User: An arginine on a target strand, modelled between two antibody aspartates, marks this site on a FlgD/Vpr Ig-like domain-containing protein from the FCB group.

Target: MAVRYFPNPFNPETTIRYDLPEAGTVVLDIYNVSGQQLRSLVQEGQDAGEHVAIWDAQDNNGRPGSSGIYIYRLIVDGGTFSATQRMVLLK

Starting antibody Fv: VH: DVQLVESGGGLVQPGGSRKLSCAASGFTFSSYDMHWVRQAPEKGLEWVAYIEKKGRLTYYADTVKGRFTISRDNPKNTLFLQMTSLRSEDTAMYYCARDIDSSTPLFGIMDVWGAGTTVTVSS VL: DIQLTQSPASLAVSLGQRVTISCRASESLKGVFGNNLQWYQQKPGQPPKLLIYAASNLESGVPARFSGSGSGTDFSLNIHPVEEDDIAMYFCQQSYTEHLTFGGGTKLEIK

Modelled complex:
């Protein structure tokens, strides 16, 4: 399972692309460096295949983030697969 | 072997300037975020500055903000700290340090340190 | 900025004894990815060396007699058994914010 995001750095949005080898429950969340959750991008079951999620640098309340380091976390089927990566937002 | 070697320290007068260098070897320098940390004589550690692996984002301690500039030259595997308006309280051993790679989601873990270079600010 | 208070400031113990060094943070360091607290060792005349990251993870190449524990605001570095090679300053460090801070340090001596 491959996960990547682009552009890096991004302004104001980035695309997170991942490939599910089979159907599963996907959770994709965005955090700040402190590990505080800022945004929930995906929380649902998804079919096998390629998927795309877009983060527009806003939190769950639509508030824009400042320039800085952010982290995405992708979890499939409660942790059977997980991926995290630092992202850089530049405004 | 992974190594960081600082240079450029020495004696400088108050109000003066100095540029420190840190030469990296044994790892892919452009894949790692970097820090400067200082230690005044017989004192504790003070984080000074951070630069993102491609030089796109920087952070500074309040004590040096506006006076110090962190930069990097990735083709030359070199980290820099340009210091200006130096004060006696800037007298310290200056270390460059590598942030842990992004395989962990954590930030600000310094897993490789250089031996340091001393800056002495004295009239 | 987050303040880290280490205790004790210094201590002397006999070889083979257990040492516990405390680090208290002015606010919780806990995040989804773990506790944002590191421990470093600095031997005389040497740069700091990472011992523990994220409160309890032992850095590669660090002897198993070192361990870290704690969560939130209260953290400990444990050394057992203490060996001659452990004479050093020990610092905790937080990475909960972009403005990193260190504790004041603890000096370990062998009596």
């Amino acid at each position: 399972m491959a996960v990547r995001y682009f552009p890096n750095p991004f302004n104001p949005e980035t695309t997170i692309r991942y490939d599910l080898p089979e159907a599963g429950t996907v959770v994709l969340d965005i955090y700040n460096v402190s590990g505080q959750q800022l945004r929930s991008l995906v929380q649902e079951g998804q079919d096998a295949g390629e998927h795309v999620a877009i983060w527009d640098a806003q939190d769950n309340n639509g508030r824009p983030g400042s320039s800085g380091i952010y982290i995405y976390r992708l979890i499939v089927d409660g942790g059977t697969f997980s991926a995290t990566q630092r992202m850089v937002l530049l405004k | 072997d992974v190594q960081l070697v600082e240079s450029g320290g020495g004696l400088v007068q108050p109000g003066g300037s100095r540029k420190l260098s840190c030469a990296a070897s044994g790892f892919t320098f452009s894949s790692y975020d970097m820090h400067w940390v200082r230690q005044a004589p017989e004192k504790g550690l003070e984080w000074v500055a951070y630069i993102e692996k491609k030089g796109r984002l920087t952070y500074y301690a309040d004590t040096v903000k506006g006076r110090f500039t962190i930069s990097r030259d990735n083709p030359k595997n070199t980290l820099f700290l340009q210091m200006t308006s130096l004060r006696s309280e800037d007298t310290a051993m200056y270390y460059c340090a590598r942030d842990i790679d992004s395989s962990t989601p954590l930030f600000g873990i310094m897993d490789v340190w250089g031996a340091g270079t001393t800056v002495t600010v004295s009239s | 900025d987050i303040q880290l208070t280490q205790s004790p400031a210094s201590l002397a113990v006999s070889l083979g004894q257990r040492v516990t060094i405390s680090c208290r943070a002015s606010e919780s360091l806990k995040g989804v990815f773990g506790n944002n607290l590191q421990w470093y060792q600095q031997k005389p005349g040497q740069p700091p060396k990472l011992l523990i990251y994220a409160a309890s993870n032992l850095e590669s190449g660090v002897p198993a007699r070192f361990s870290g524990s704690g969560s939130g605001t209260d953290f400990s570095l444990n050394i057992h058994p203490v060996e001659e090679d452990d004479i050093a300053m020990y610092f905790c460090q937080q990475s909960y914010t972009e403005h990193l801070t260190f504790g004041g340090g603890t000096k370990l001596e062998i009596k």

How should I read the edits?

Model: Every structure and binding effect here is computed, not measured. HC and LC mark the antibody's heavy and light chains, each numbered sequentially; unprefixed residues are the target's. The arginine is R86, salt-bridged to HC D33 and HC D99.

User: LC F33 rests against Y31, G35, I71 and R73. Is binding lost with LC F33Y?

Model: Yes, predicted binding declines sharply, and no reliable pose emerges. The added hydroxyl may be hard to accommodate there.

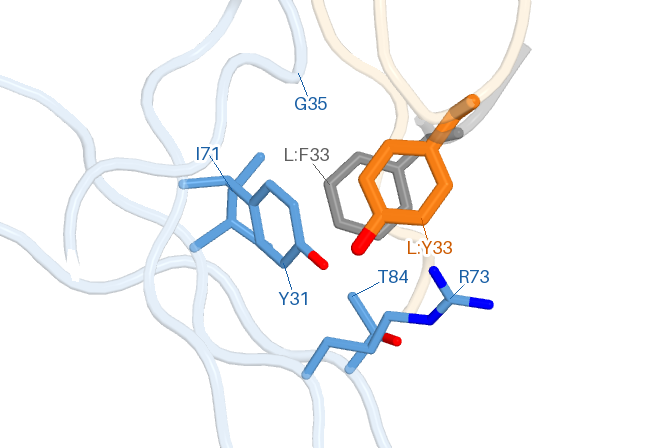
LC F33Y near Y31, G35, I71 and R73, with the old side chain gray, the new orange and target residues blue. Here and below, any dashes link polar atoms that lie close in one sampled model; some don't hold up in repeat predictions, and the text doesn't count them.

User: LC G31 grazes S34 and G35, and LC S95 grazes V33. Rate LC G31S with LC S95Y for affinity.

Model: Negative, most likely. The serine meets G35, but the tyrosine finds no stable partner. LC V32 loses its backbone bond to G35 and LC E98 leaves V33, suggesting the loops shift.

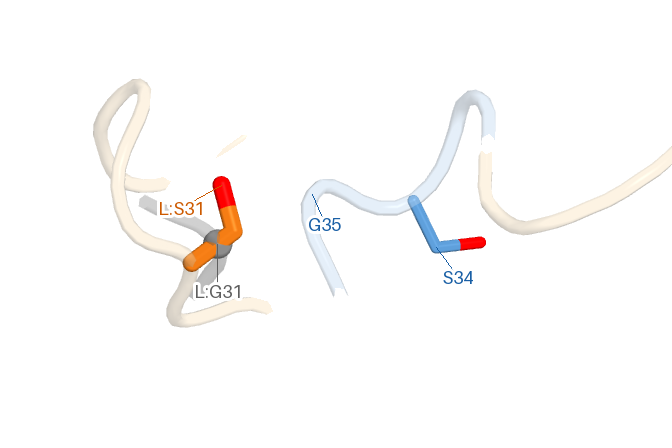
LC G31S beside S34 and G35.

User: HC L106 hydrogen-bonds to R86 through its backbone. Any binding benefit from HC L106Y?

Model: Yes, a large predicted benefit, making this the current lead. The backbone bond persists and nothing new is touched, so the contacts don't explain the gain.

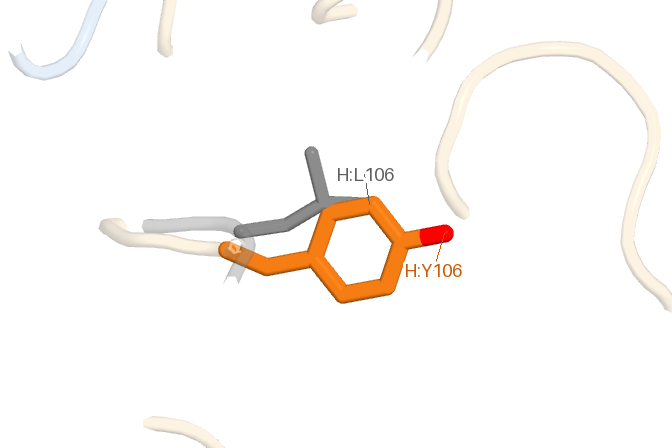
HC L106Y, with no target residue near enough to draw.

User: HC S102 lies against R86, pairing backbones with it, and HC T104 brushes T84. Up, down or flat after HC S102L with HC T104S?

Model: Up, by prediction, and both carry forward. HC L102 keeps those contacts and adds a backbone bond to Q85, though HC I100 loses its bond to R86. The loop may sit better along the strand, but neither edit is isolated.

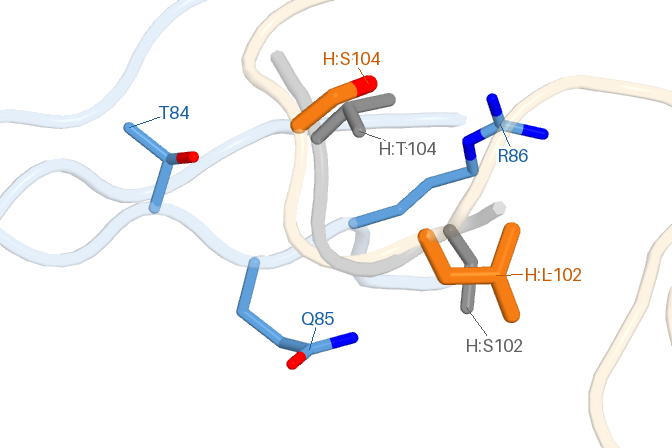
HC S102L and HC T104S by T84, Q85 and R86.

User: LC V32 contacts Y31 and pairs backbones with G35, while LC N36 bonds to S34's backbone. Is the antibody a worse binder than the current lead after LC V32A with LC N36L?

Model: No, it is expected to bind about the same, and neither is kept. Alanine preserves valine's contacts, suggesting a small side chain suffices. Leucine touches S34 without the hydrogen bond.

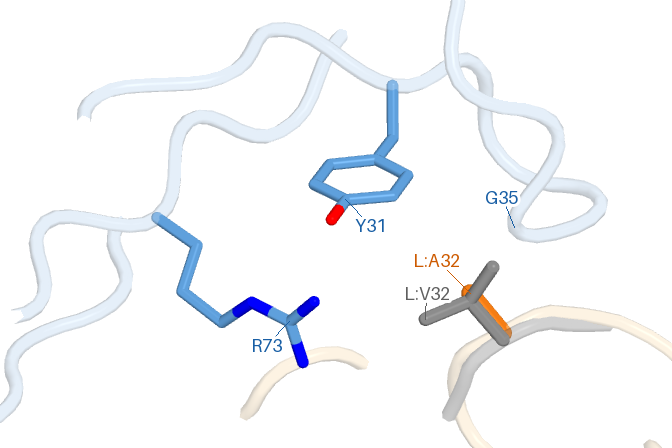
LC V32A near Y31, G35 and R73.

User: HC S103's backbone bonds to T84. How does HC S103E stack up against the current lead?

Model: Far behind it in the predictions. That bond disappears, as does HC L102's to Q85. A longer side chain probably pushes the loop off the strand.

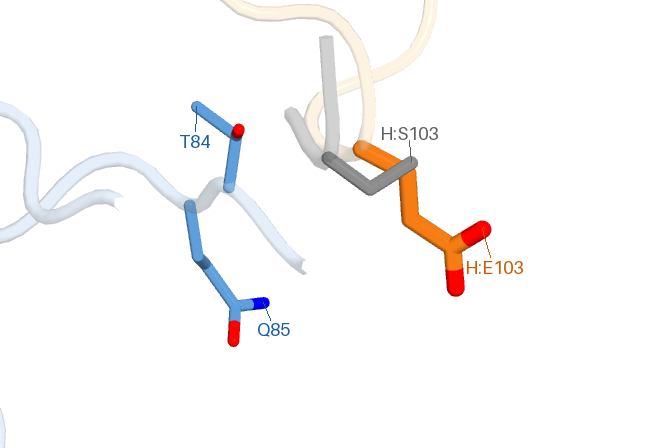
HC S103E beside T84 and Q85.

User: HC F107 contacts V33, I69 and R86; LC Y96 lies against S34 and bonds to it through its backbone. Is binding lost with HC F107Y plus LC Y96V?

Model: Yes, modelled binding falls steeply. The new tyrosine loses R86, and the valine loses the bond to S34. Either a hydroxyl near hydrophobic residues or the missing ring could be responsible.

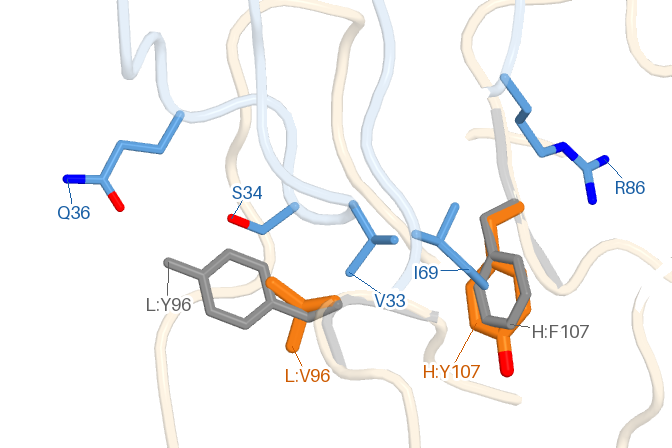
HC F107Y and LC Y96V among V33, S34, I69 and R86.

User: HC Y50 sits against I69, and LC F33 against Y31, G35 and R73. Rate HC Y50F together with LC F33Y.

Model: Strongly negative, most likely, with no trustworthy pose. LC F33Y does this alone, so the step says little about HC Y50F.

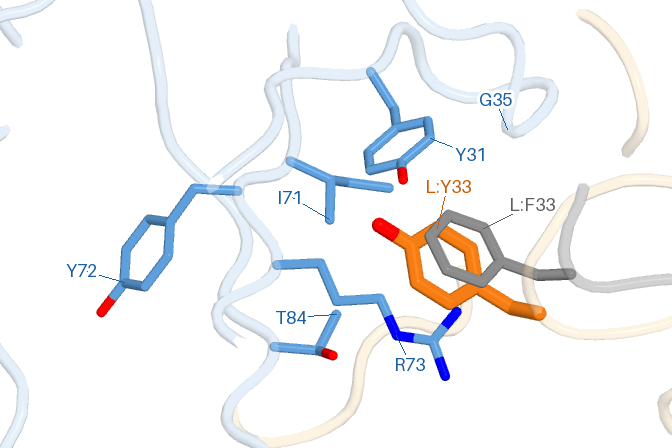
LC F33Y near Y31, G35, I71 and R73.

User: Any benefit from HC S103Q, at the T84 bond, with LC F33E, replacing the ring by Y31 and R73?

Model: None. The pair is a major predicted liability, without a dependable pose. Glutamate might seem to suit R73, but it sacrifices aromatic packing, and glutamine again lengthens HC 103. Either could be the cause.

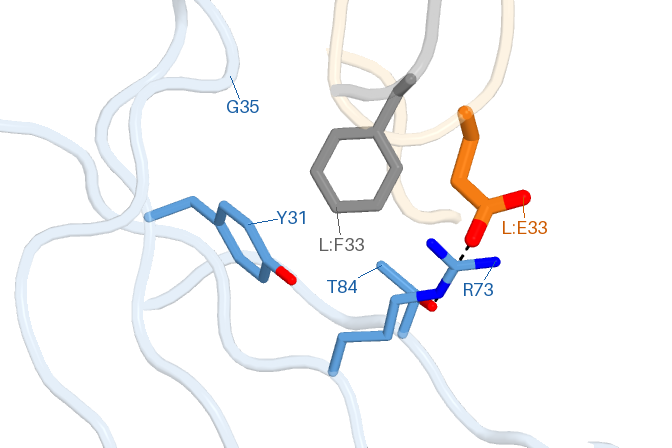
LC F33E near Y31, G35 and R73.

User: HC I100 only skims R86, and LC Y96 holds S34. Up, down or flat after HC I100Y with LC Y96L?

Model: Well down, as computed. HC Y100 gains a backbone bond to R86, but the LC 96 bond to S34 goes, along with HC L102's to R86 and HC S103's to T84. Added bulk may displace the heavy loop, though the leucine could contribute.

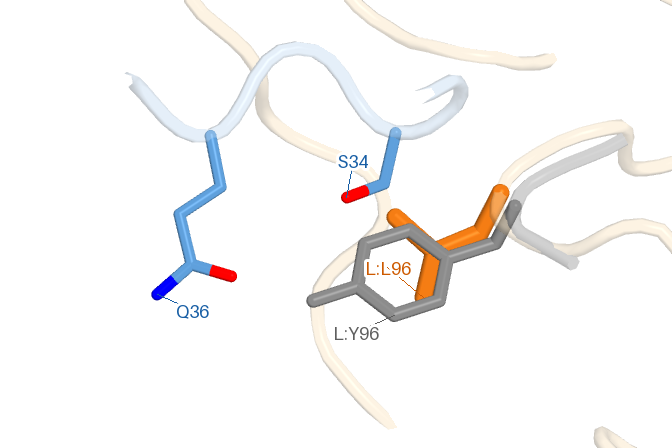
LC Y96L beside S34 and Q36.

User: At those same R86 and S34 contacts, is the antibody a worse binder after HC I100V with LC Y96W?

Model: Yes, it is predicted to bind much worse, and its placement is uncertain. Valine is a modest change, so I suspect the larger tryptophan, without proof.

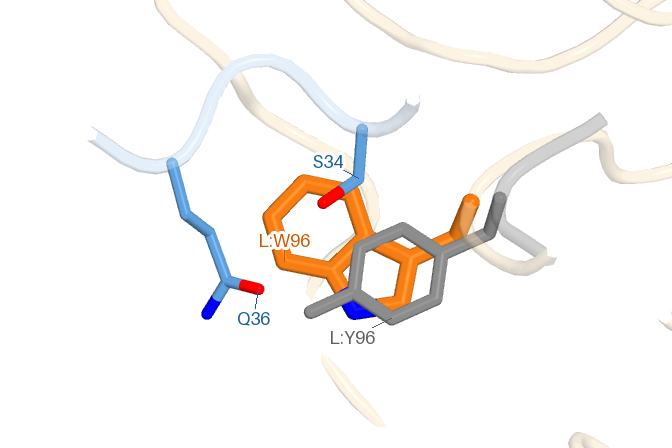
LC Y96W beside S34 and Q36.

User: HC Y106 bonds to R86, and LC V32 contacts Y31 and G35. How does HC Y106L with LC V32K compare with the current lead?

Model: Behind it, the predictions say. Leucine keeps the backbone bond but undoes an earlier gain. Lysine loses the G35 bond and brings positive charge near R73, so both edits plausibly cost something.

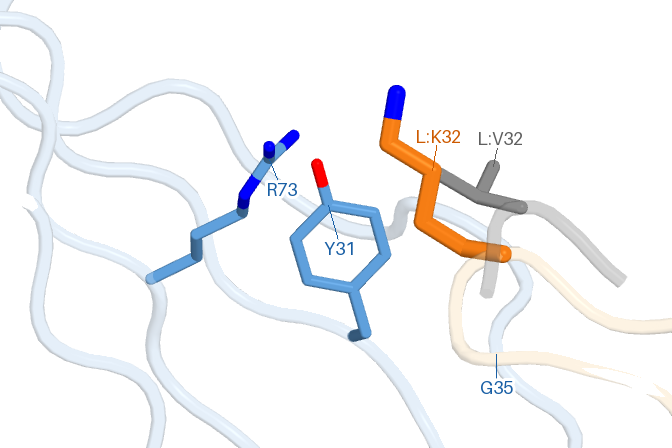
LC V32K near Y31, G35 and R73.

User: HC D99 salt-bridges R86, and LC E98 contacts V33. Is binding lost with HC D99E plus LC E98D?

Model: Yes, computed binding drops heavily. The salt bridge survives, but HC L102 loses its hold on Q85 and R86, and the shorter LC D98 hardly reaches V33. Length seems to matter even when charge is conserved.

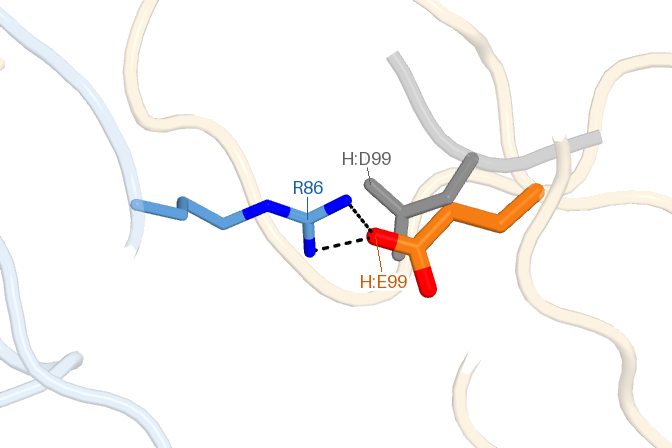
HC D99E beside R86.

User: HC E52 lies against V88, and HC I100 skims R86. Rate HC E52D with HC I100T.

Model: Positive, most likely, and the pair joins the current lead. Both contacts persist, while HC K54 gains a bond to N8's backbone and HC L57 leaves L90. The shorter acid may let its loop resettle, but credit can't be divided.

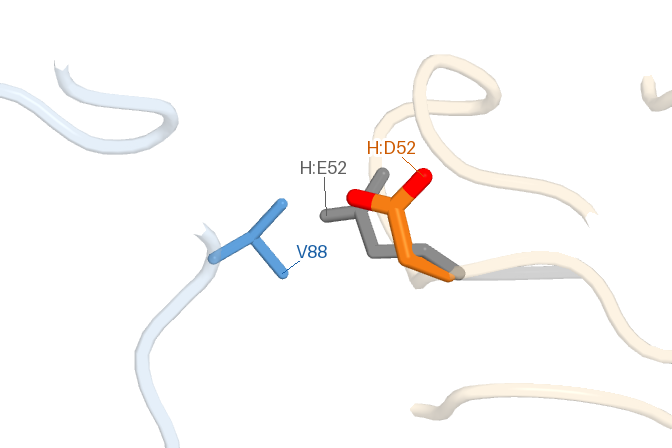
HC E52D beside V88.

User: HC L102 bonds to Q85 and R86, and LC T97 grazes V33. Any benefit from HC L102Y with LC T97I?

Model: None, it's a serious liability by prediction. Tyrosine keeps R86 and reaches V88, but the Q85 bond goes and HC D52 leaves V88, suggesting crowding. The isoleucine still only grazes V33.

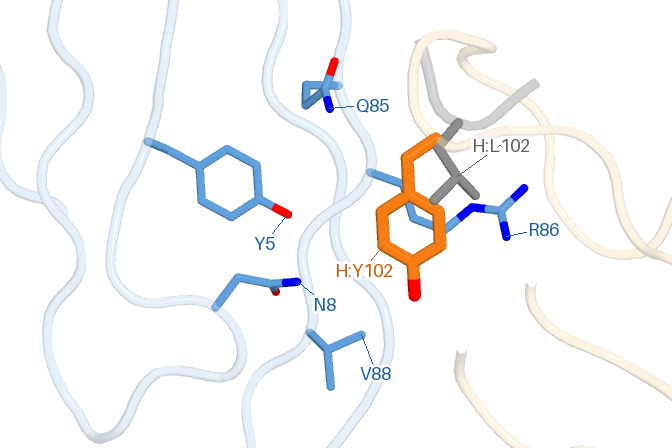
HC L102Y near Q85, R86 and V88.

User: LC V32 touches Y31 and G35. Up, down or flat after LC V32L?

Model: Sharply down in the model. The backbone bond to G35 remains, but packing against it is lost. With alanine apparently tolerated and lysine suspect, space here looks limited.

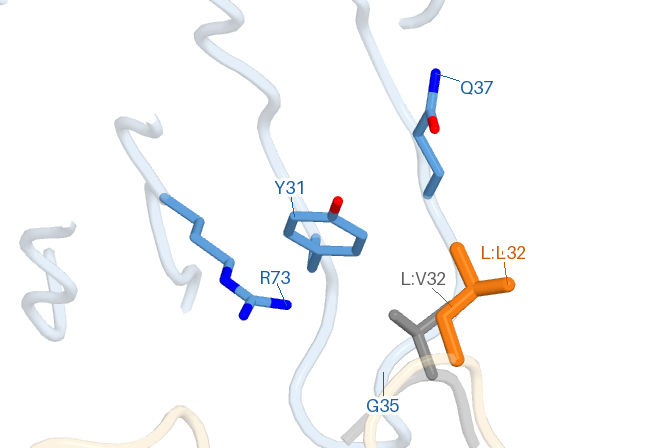
LC V32L near Y31, G35 and R73.

User: Which design comes out best, and what does this target want?

Model: The best carries HC E52D, HC I100T, HC S102L, HC T104S and HC L106Y. It is predicted to bind far better than the start, with a confidently modelled interface.

Its sequence: VH: DVQLVESGGGLVQPGGSRKLSCAASGFTFSSYDMHWVRQAPEKGLEWVAYIDKKGRLTYYADTVKGRFTISRDNPKNTLFLQMTSLRSEDTAMYYCARDTDLSSPYFGIMDVWGAGTTVTVSS VL: DIQLTQSPASLAVSLGQRVTISCRASESLKGVFGNNLQWYQQKPGQPPKLLIYAASNLESGVPARFSGSGSGTDFSLNIHPVEEDDIAMYFCQQSYTEHLTFGGGTKLEIK

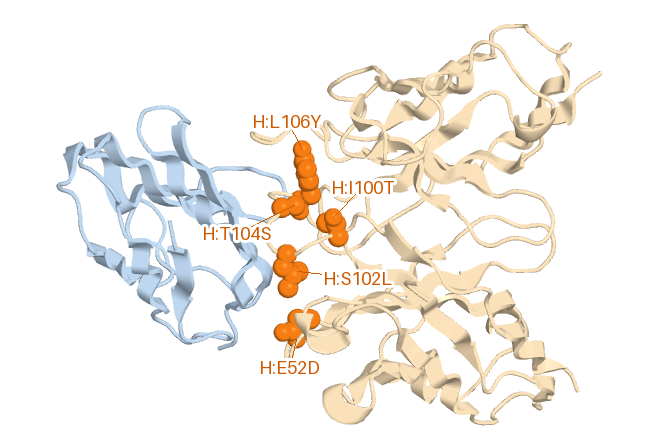
The final complex, target pale blue and antibody pale orange, with changed side chains as orange spheres.

The predictions favor aspartates at HC 33 and HC 99 around R86, and a heavy loop whose backbone bonds to T84, Q85 and R86. That loop does best with a small serine at HC 103, tyrosine at HC 106 and, on paired evidence, leucine at HC 102. HC Y50, HC L57, HC Y59 and HC F107 cover hydrophobic I69, while HC D52 meets V88.

Around Y31, S34 and G35, they favor phenylalanine at LC 33, a compact side chain at LC 32 and, again on paired evidence, tyrosine at LC 96. They weigh against polar replacements for LC F33, longer side chains at LC 32 or HC 103, and probably positive charge near R73.